# A nanobody against an acidic face of a phage protein

The nanobody covered a patch of a phage protein where a short helix lay beside loops rich in aspartate and glutamate, with aromatic side chains among the charges. All structures and binding outcomes described here were computed, not measured.

Target sequence: MPEQKIVFIQQAPVIRDENGFFQHPDMPDFDEGDGEKCKAWVAEQALEVGMVELEYASDKAVADRYFEAGDPDCSYWEPDRPDGEGWFCLAIHDTDDGPVCWWARRVVTP

Starting nanobody: DVQLQESGGGLVQAGGSLRLSCAASGSTFDIKVRGWWRQAPGKEREFVARILKSGRTKLADSVKGRFTISIDSAENTLALQMNRLKPEDTAVYYCFAVAGDSYWGQGTQVTVSS

This is the structural model for those sequences.
């Protein structure tokens, strides 16, 4: 039988849907309650992850457009990139706190 | 789809209180944002308050300390408690909701007399 090997996720073009949402095509589908599976996958992939929320976007007018003006398409939001280099987008999706963006980068160990 | 219906408007003396309600029906479990805007005659509409599904709130500076926004999840009803009302609060108050699309109520009149 062929040996299984880990395929490391790489940056992909961020192609957002009609609501401005995105999921990286090589990211597994994690359901609610899959927190341990997600942590294991992140560790297996040697990733550091960071989350940013639209509510706290650095451009306040963008946040107000969604949360105050009620414009439901968040495609006008360009999520803030975390500090440092090597970040790529894993997902942009809705939550009970509004839209969030998940960023990832490869963990570099000495 | 979501349908919104406001109630609780009316005439009140300055310094008085009113409680507005907005009943939501339809596909309401996906509502992520609910809130209120108001519009006085001949003026542009003005943001009043909103509450997220998580419970986080924001109020306009002009109403902070006087208005409170809340959700009664058992009845799927958004409320705006308005205290220490001023004549400047006179407006039509519109409920809104965001659930992948945006939805607006038809409005309820609030009139504050001196």
């Amino acid at each position: 039988m062929p040996e299984q090997k880990i395929v490391f996720i790489q940056q992909a073009p961020v192609i957002r849907d009609e609501n401005g949402f995105f999921q990286h095509p090589d990211m597994p589908d994690f359901d609610e309650g899959d927190g341990e599976k997600c942590k294991a996958w992140v560790a297996e992939q040697a990733l550091e992850v960071g989350m940013v929320e639209l509510e706290y976007a650095s451009d306040k007018a963008v946040a107000d457009r969604y949360f105050e003006a009620g414009d439901p398409d968040c495609s006008y939001w360009e999520p803030d990139r975390p500090d440092g280099e090597g970040w790529f987008c894993l997902a942009i999706h809705d939550t009970d706190d509004g839209p969030v963006c998940w960023w990832a980068r490869r963990v570099v160990t000495p | 789809d979501v349908q919104l219906q406001e109630s609780g408007g009316g005439l009140v003396q300055a310094g008085g209180s009113l409680r507005l309600s907005c009943a939501a029906s339809g596909s309401t479990f996906d509502i992520k944002v609910r809130g209120w805007w108001r519009q006085a005659p001949g003026k542009e509409r003005e943001f009043v308050a909103r509450i997220l599904k998580s419970g986080r709130t924001k109020l306009a500076d002009s109403v902070k300390g006087r208005f409170t926004i809340s959700i009664d999840s058992a009845e799927n009803t958004l409320a705006l408690q308005m205290n220490r009302l001023k004549p400047e609060d006179t407006a039509v108050y519109y409920c809104f909701a965001v659930a992948g699309d945006s939805y607006w109520g038809q409005g309820t009149q609030v009139t504050v007399s001196s």

Residues are numbered sequentially along each chain, without an antibody numbering scheme. Every swap was made in the nanobody, on the best design so far.

## Step 1: R50I

R50I, in CDR2, made predicted affinity fall sharply. The arginine had formed a salt bridge with target E55 and leaned against target F67. Isoleucine offered no charge, and the variant could not be placed reliably on the target. In this background, the salt bridge may have been hard to spare.

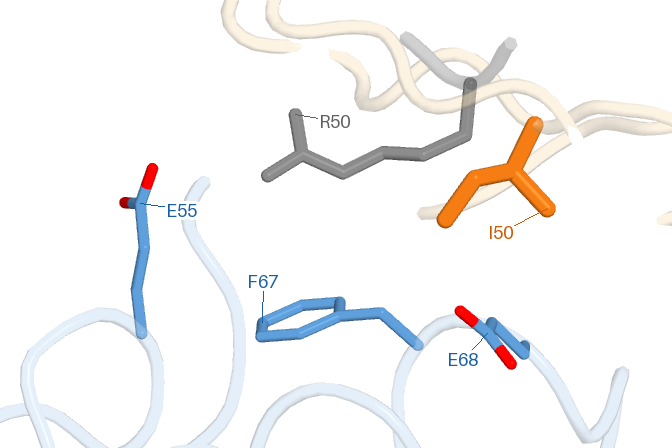
R50I near target E55, F67 and E68, with the old side chain gray, the new one orange and target residues blue. Here and below, any dashes link polar atoms that lie close in one sampled model; a bond that most other predictions lack is treated as absent in the text.

## Step 2: K32Y/D101M

With K32Y/D101M, computed binding went down steeply. K32 in CDR1 had rested against target D94, while D101 in CDR3 only grazed target P72. No dependable binding mode remained. Losing a lysine beside an acidic stretch was a plausible cause, but the swaps were not tested separately.

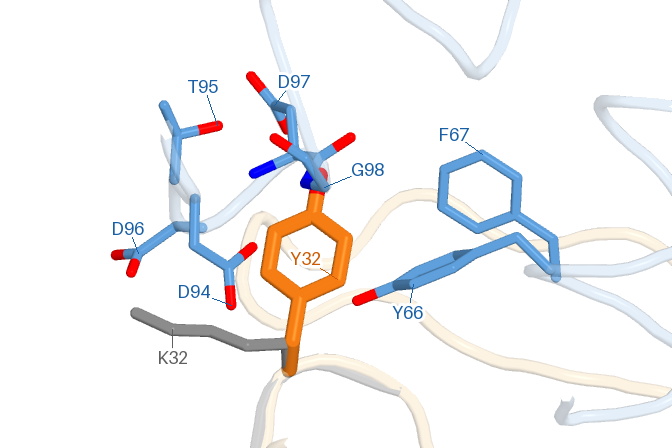
K32Y, overlaid on the earlier pose, near target Y66, F67 and D94 through G98.

## Step 3: R50I/V98I

Predicted affinity decreased greatly with R50I/V98I. V98 in CDR3 had nestled against target G70 and P72, and isoleucine added a carbon there. The complex became uncertain, as it had with R50I alone, so little could be learned about V98I itself.

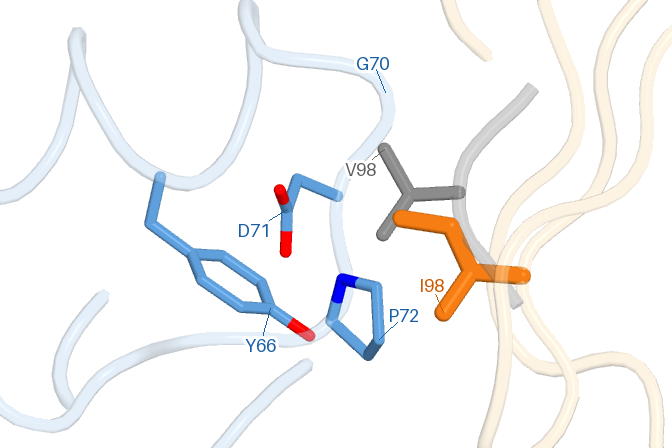
V98I beside target Y66, G70, D71 and P72.

## Step 4: S54N/R56N

The CDR2 pair S54N/R56N brought a large fall in predicted affinity. S54 had hydrogen-bonded to target D97 and, backbone to backbone, to target D96. R56 had formed salt bridges with target E53, E55 and D97 and lain against target Y56. Asparagines were polar but could not pair with those charges as arginine had, and no clear pose emerged.

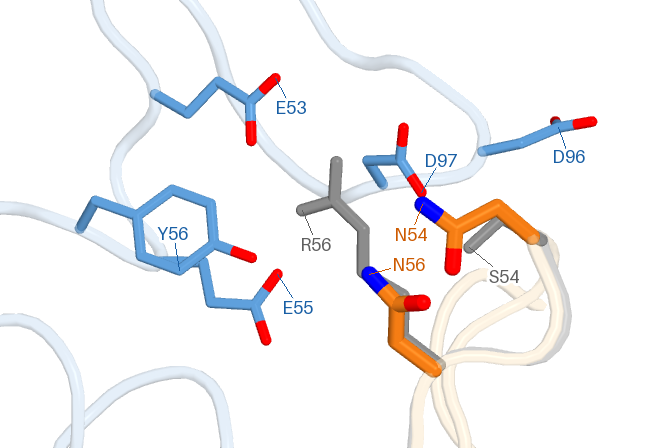
S54N/R56N, overlaid on the earlier pose, with target E53, E55, Y56, D96 and D97.

## Step 5: L52F

L52F sent computed binding far down. This CDR2 leucine had fitted against target F67 and D97. Phenylalanine kept the hydrophobic character, yet the model could no longer settle on a complex, suggesting that a broad, rigid ring did not suit the space.

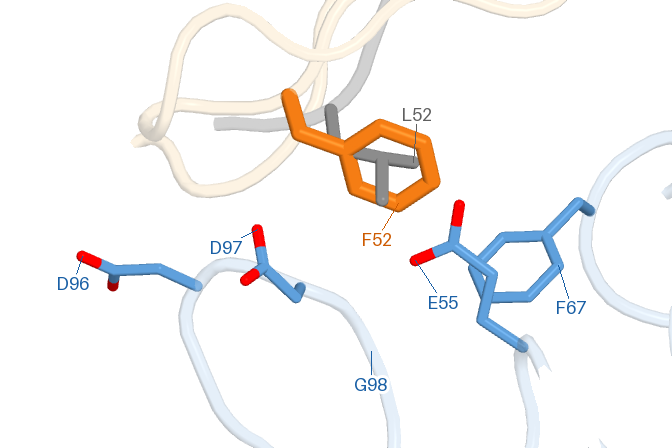
L52F among target E55, F67, D96, D97 and G98.

## Step 6: R50E/S54R

For R50E/S54R, predicted affinity decreased severely. Glutamate put a negative charge where R50 had paired with target E55, and a long arginine replaced the serine tucked against target D96 and D97. Repulsion or crowding could each have explained why the pose became unreliable.

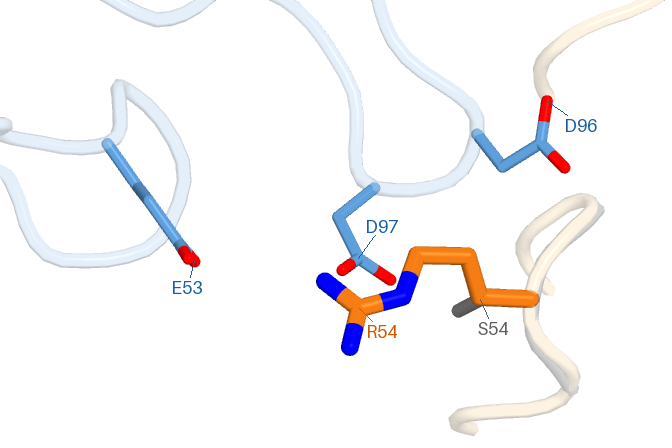
S54R, overlaid on the earlier pose, near target E53, D96 and D97.

## Step 7: R56M

R56M alone lowered predicted affinity by a wide margin. Methionine retained a long, flexible chain but could not form salt bridges with target E53, E55 and D97. The variant lacked a convincing pose, which pointed to arginine's charged tip as the useful part.

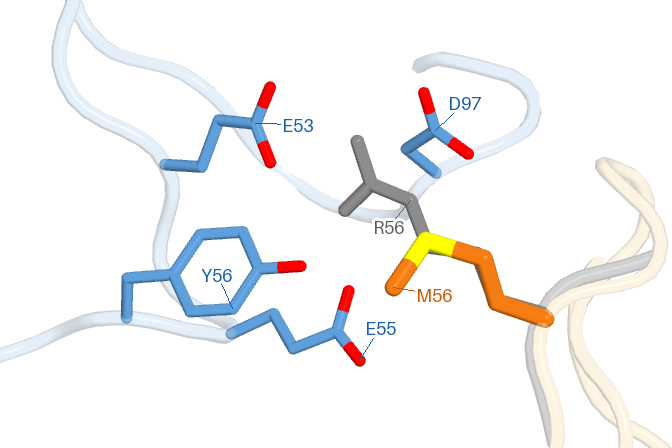
R56M, overlaid on the earlier pose, with target E53, E55, Y56 and D97.

## Step 8: S54N/R56V

Computed binding went down heavily with S54N/R56V. Valine was short and nonpolar where R56 had reached the target's carboxylates, and asparagine replaced the serine that bonded to target D97. The binding mode was unresolved, and neither swap could be blamed alone.

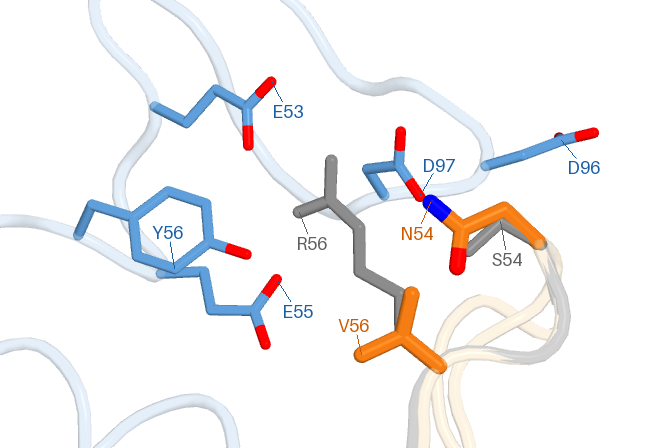
S54N/R56V, overlaid on the earlier pose, beside target E53, E55, Y56, D96 and D97.

## Step 9: S54T/R56L

S54T/R56L produced a steep fall in predicted affinity. Threonine preserved a hydroxyl that might have met target D97, but leucine gave up the salt bridges of R56. With the placement in doubt and both residues changed, threonine's own suitability stayed unknown.

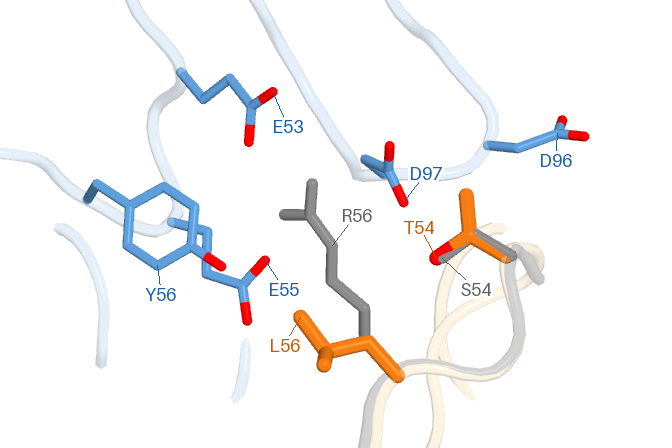
S54T/R56L, overlaid on the earlier pose, near target E53, E55, Y56, D96 and D97.

## Step 10: S54P

With S54P, predicted affinity decreased drastically. Proline had neither a hydroxyl nor a backbone NH, and it restricted the loop's shape. It probably could not reproduce the serine's hydrogen bonds with target D96 and D97, and no trustworthy complex was found.

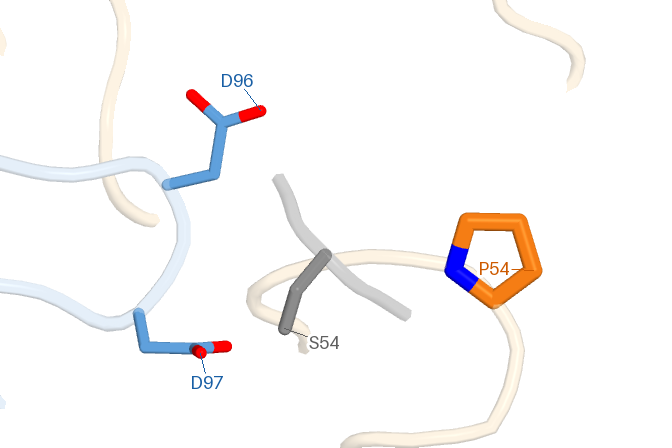
S54P, overlaid on the earlier pose, next to target D96 and D97.

## Step 11: L52V/S54L

L52V/S54L took computed binding a long way down. Valine shortened the side chain that had reached target F67, while leucine put hydrocarbon where serine had bonded to target D97. Either change might have unseated CDR2, but the pose was too uncertain to tell.

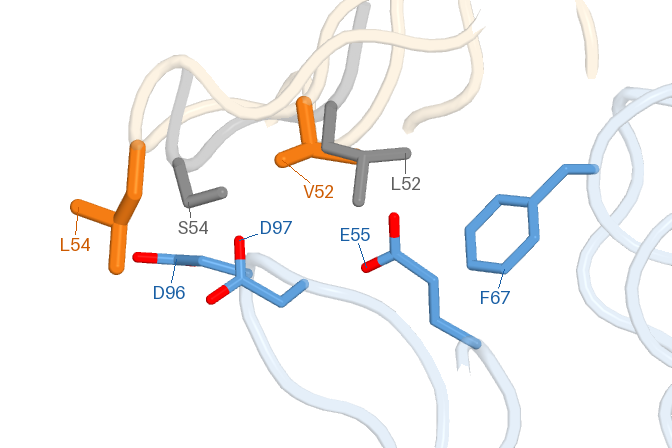
L52V/S54L with target E55, F67, D96 and D97.

## Step 12: D101E

D101E left predicted affinity essentially unchanged. Aspartate and glutamate both just brushed target P72, so the longer side chain found no new partner at this edge of the interface. The starting sequence remained the best design so far.

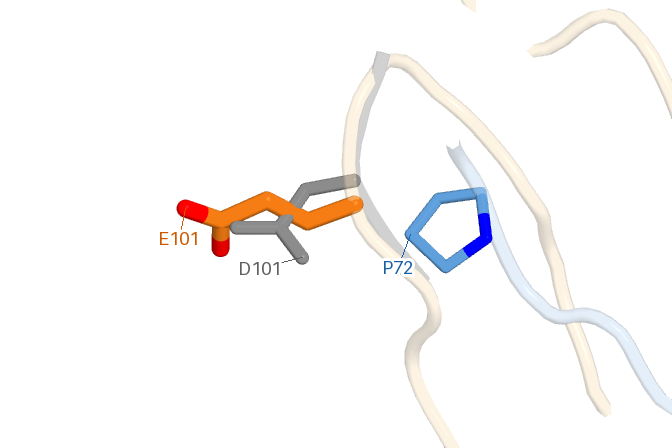
D101E near target P72.

## Step 13: L52R/R56Y

Predicted affinity fell dramatically with L52R/R56Y. The pair moved a positive charge from the target's acidic cluster to the site beside target F67 that leucine had filled. No firm pose resulted, suggesting that where the charge sat mattered, even with the net charge preserved.

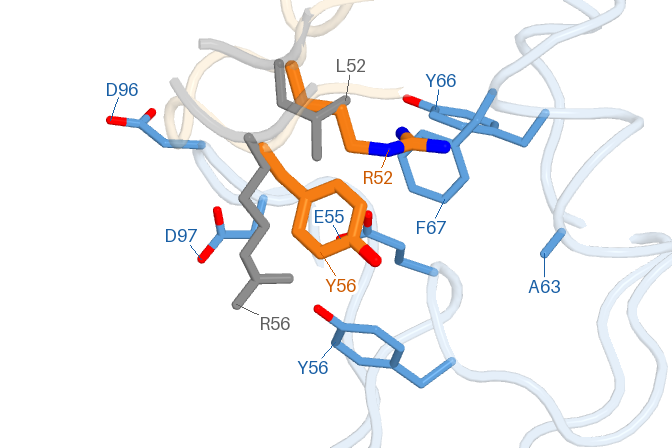
L52R/R56Y, overlaid on the earlier pose, among target E55, Y56, A63, Y66, F67, D96 and D97.

## Step 14: V33I

V33I, in CDR1, made predicted affinity rise. Valine had touched target F67, whereas isoleucine reached both F67 and its helical neighbor Y66. The extra carbon apparently improved the nonpolar fit against these aromatic residues, and the swap was carried forward.

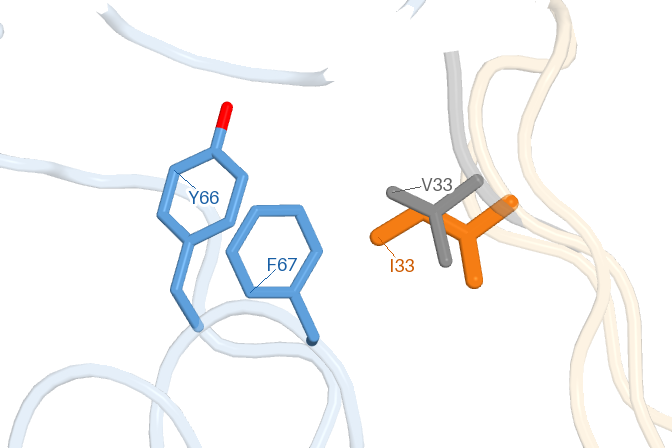
V33I beside target Y66 and F67.

## Step 15: S54H/G100W

Computed binding went down sharply with S54H/G100W. Histidine put a ring in place of the serine at target D96 and D97, and tryptophan replaced a CDR3 glycine that had only skimmed target P72. The complex became ill-defined. Given S54P, losing the serine was a reasonable suspect, though tryptophan could have contributed.

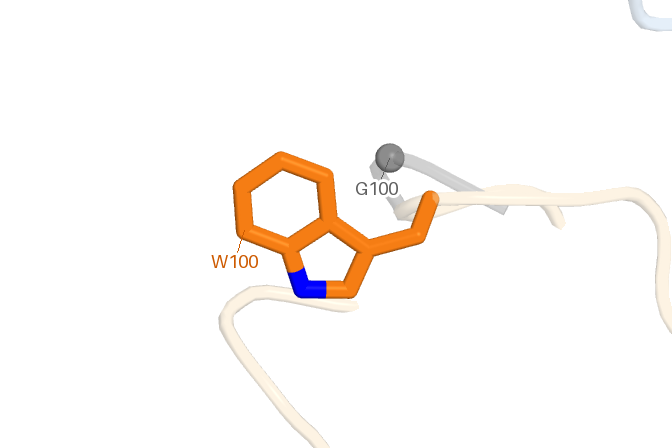
G100W, overlaid on the earlier pose, with no target residue close enough to be drawn.

## Step 16: G100K/S102A

Predicted affinity increased with the CDR3 pair G100K/S102A. Like the glycine, K100 made only glancing contact with target P72. A102 gave up the serine's hydrogen bond to the backbone of target G70 and scarcely touched that residue. Elsewhere, nanobody K32 gained a hydrogen bond to target Y66, while nanobody S54 lost its packing against target D97.

These contacts did not readily explain the gain, although added positive charge may have suited the acidic target. Both swaps were kept alongside V33I.

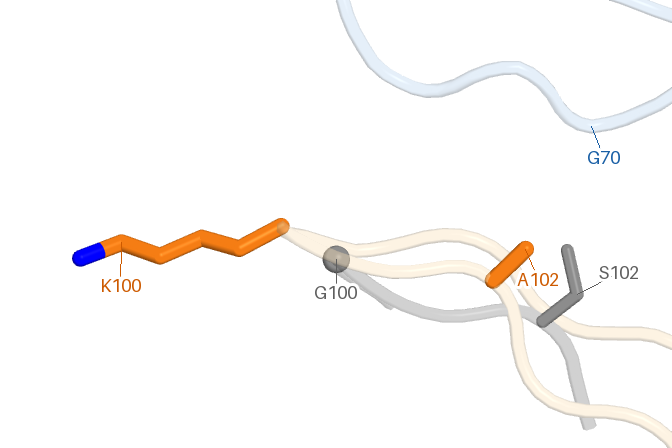
G100K/S102A near target G70.

## Step 17: R56G/D101T

With R56G/D101T, predicted affinity fell. R56 had been making salt bridges with target E53, E55 and D97 and a hydrogen bond to target Y56, and glycine kept no lasting contact. T101 stayed as marginal to target P72 as the aspartate had been. Losing the arginine was the likelier cause, and the pair was dropped.

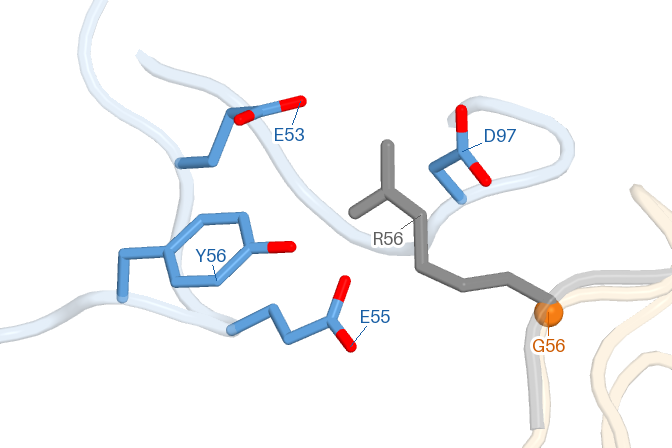
R56G with target E53, E55, Y56 and D97.

## Step 18: R50I/F96S

R50I/F96S made computed binding go up. I50 traded the arginine's salt bridge with target E55 for nonpolar contact with target F67. In CDR3, F96 had lightly touched target F67 and E68, and S96 instead just reached target G70.

The neighbors shifted too. Nanobody K32 exchanged its bonds with target Y66 and D94 for contact with target T95 and a salt bridge to target D96. Framework W37 gained contact with target A69, and nanobody I33 drew away from target F67.

R50I had been very costly on the starting sequence, so its effect evidently depended on context. Removing the F96 ring may have let the interface resettle, and nanobody K58, which paired with target E55 in this design, may have covered for the arginine. The earlier swaps could also have helped, so neither new one earned sole credit. Both were carried forward.

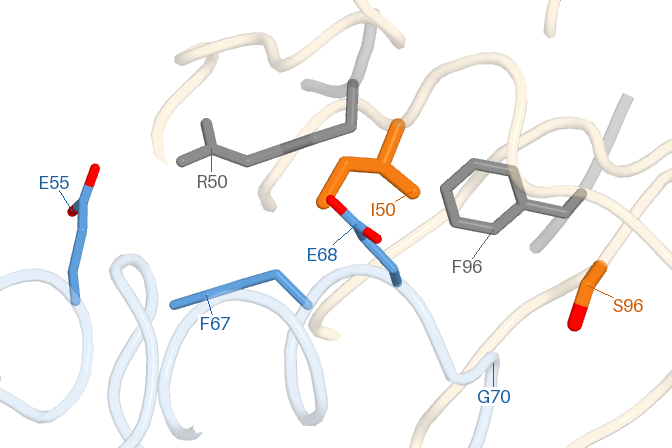
R50I/F96S among target E55, F67, E68 and G70.

## Step 19: R56F

R56F caused a large decrease in predicted affinity. Arginine's salt bridge with target E55 and hydrogen bond to target Y56 gave way to a faint contact with E55. Nanobody K58 also left target E55 and F67 to pair with target D64 and E68. A nonpolar ring seemed a poor partner for this acidic site, and the swap was not kept.

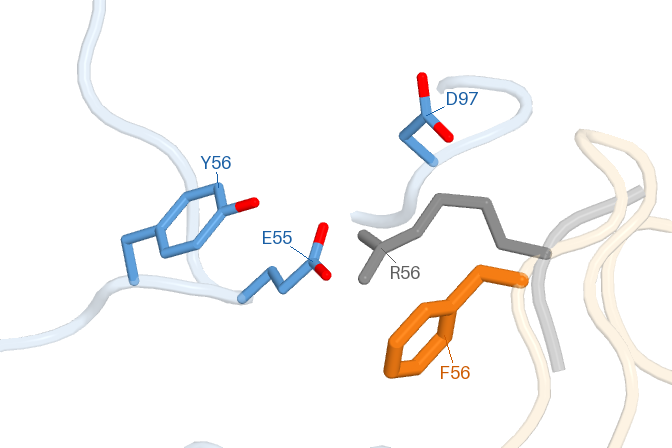
R56F near target E55, Y56 and D97.

## The design carrying V33I/R50I/F96S/G100K/S102A

The best design overall came from step 18. Its predicted affinity was far above that of the starting nanobody, and its interface was modelled with confidence.

Final nanobody: DVQLQESGGGLVQAGGSLRLSCAASGSTFDIKIRGWWRQAPGKEREFVAIILKSGRTKLADSVKGRFTISIDSAENTLALQMNRLKPEDTAVYYCSAVAKDAYWGQGTQVTVSS

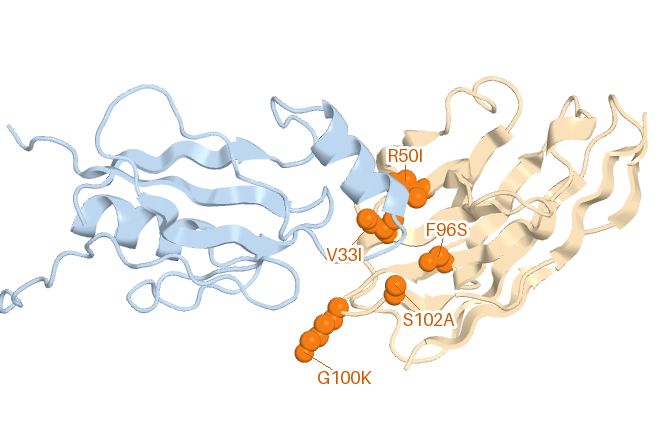
The whole final complex, with the target pale blue, the nanobody pale orange and side chains that differ from the start as orange spheres.

## What the target wanted from a binder

The predictions favored positive charge aimed at the target's acidic loops. Nanobody R56 and K58 met target E55, and nanobody K32 met target D96. Every variant lacking R56 lost predicted affinity, as did every variant lacking S54, the small hydrogen-bonding residue at target D96 and D97, although most carried a second swap.

Against the target's helix, the predictions favored medium-sized aliphatic side chains: nanobody I33 on target Y66, and nanobody L52 and I50 on target F67, with I50 favored only alongside the other retained swaps. Framework W37 and F47 covered target E68, while nanobody V98 lay along target G70 to P72. Nanobody positions 100 to 102 were more peripheral and accepted some changes.

By these predictions, the things to avoid were an uncharged residue at nanobody position 56, proline at 54, phenylalanine at 52, and removing R50 from the otherwise unchanged starting sequence.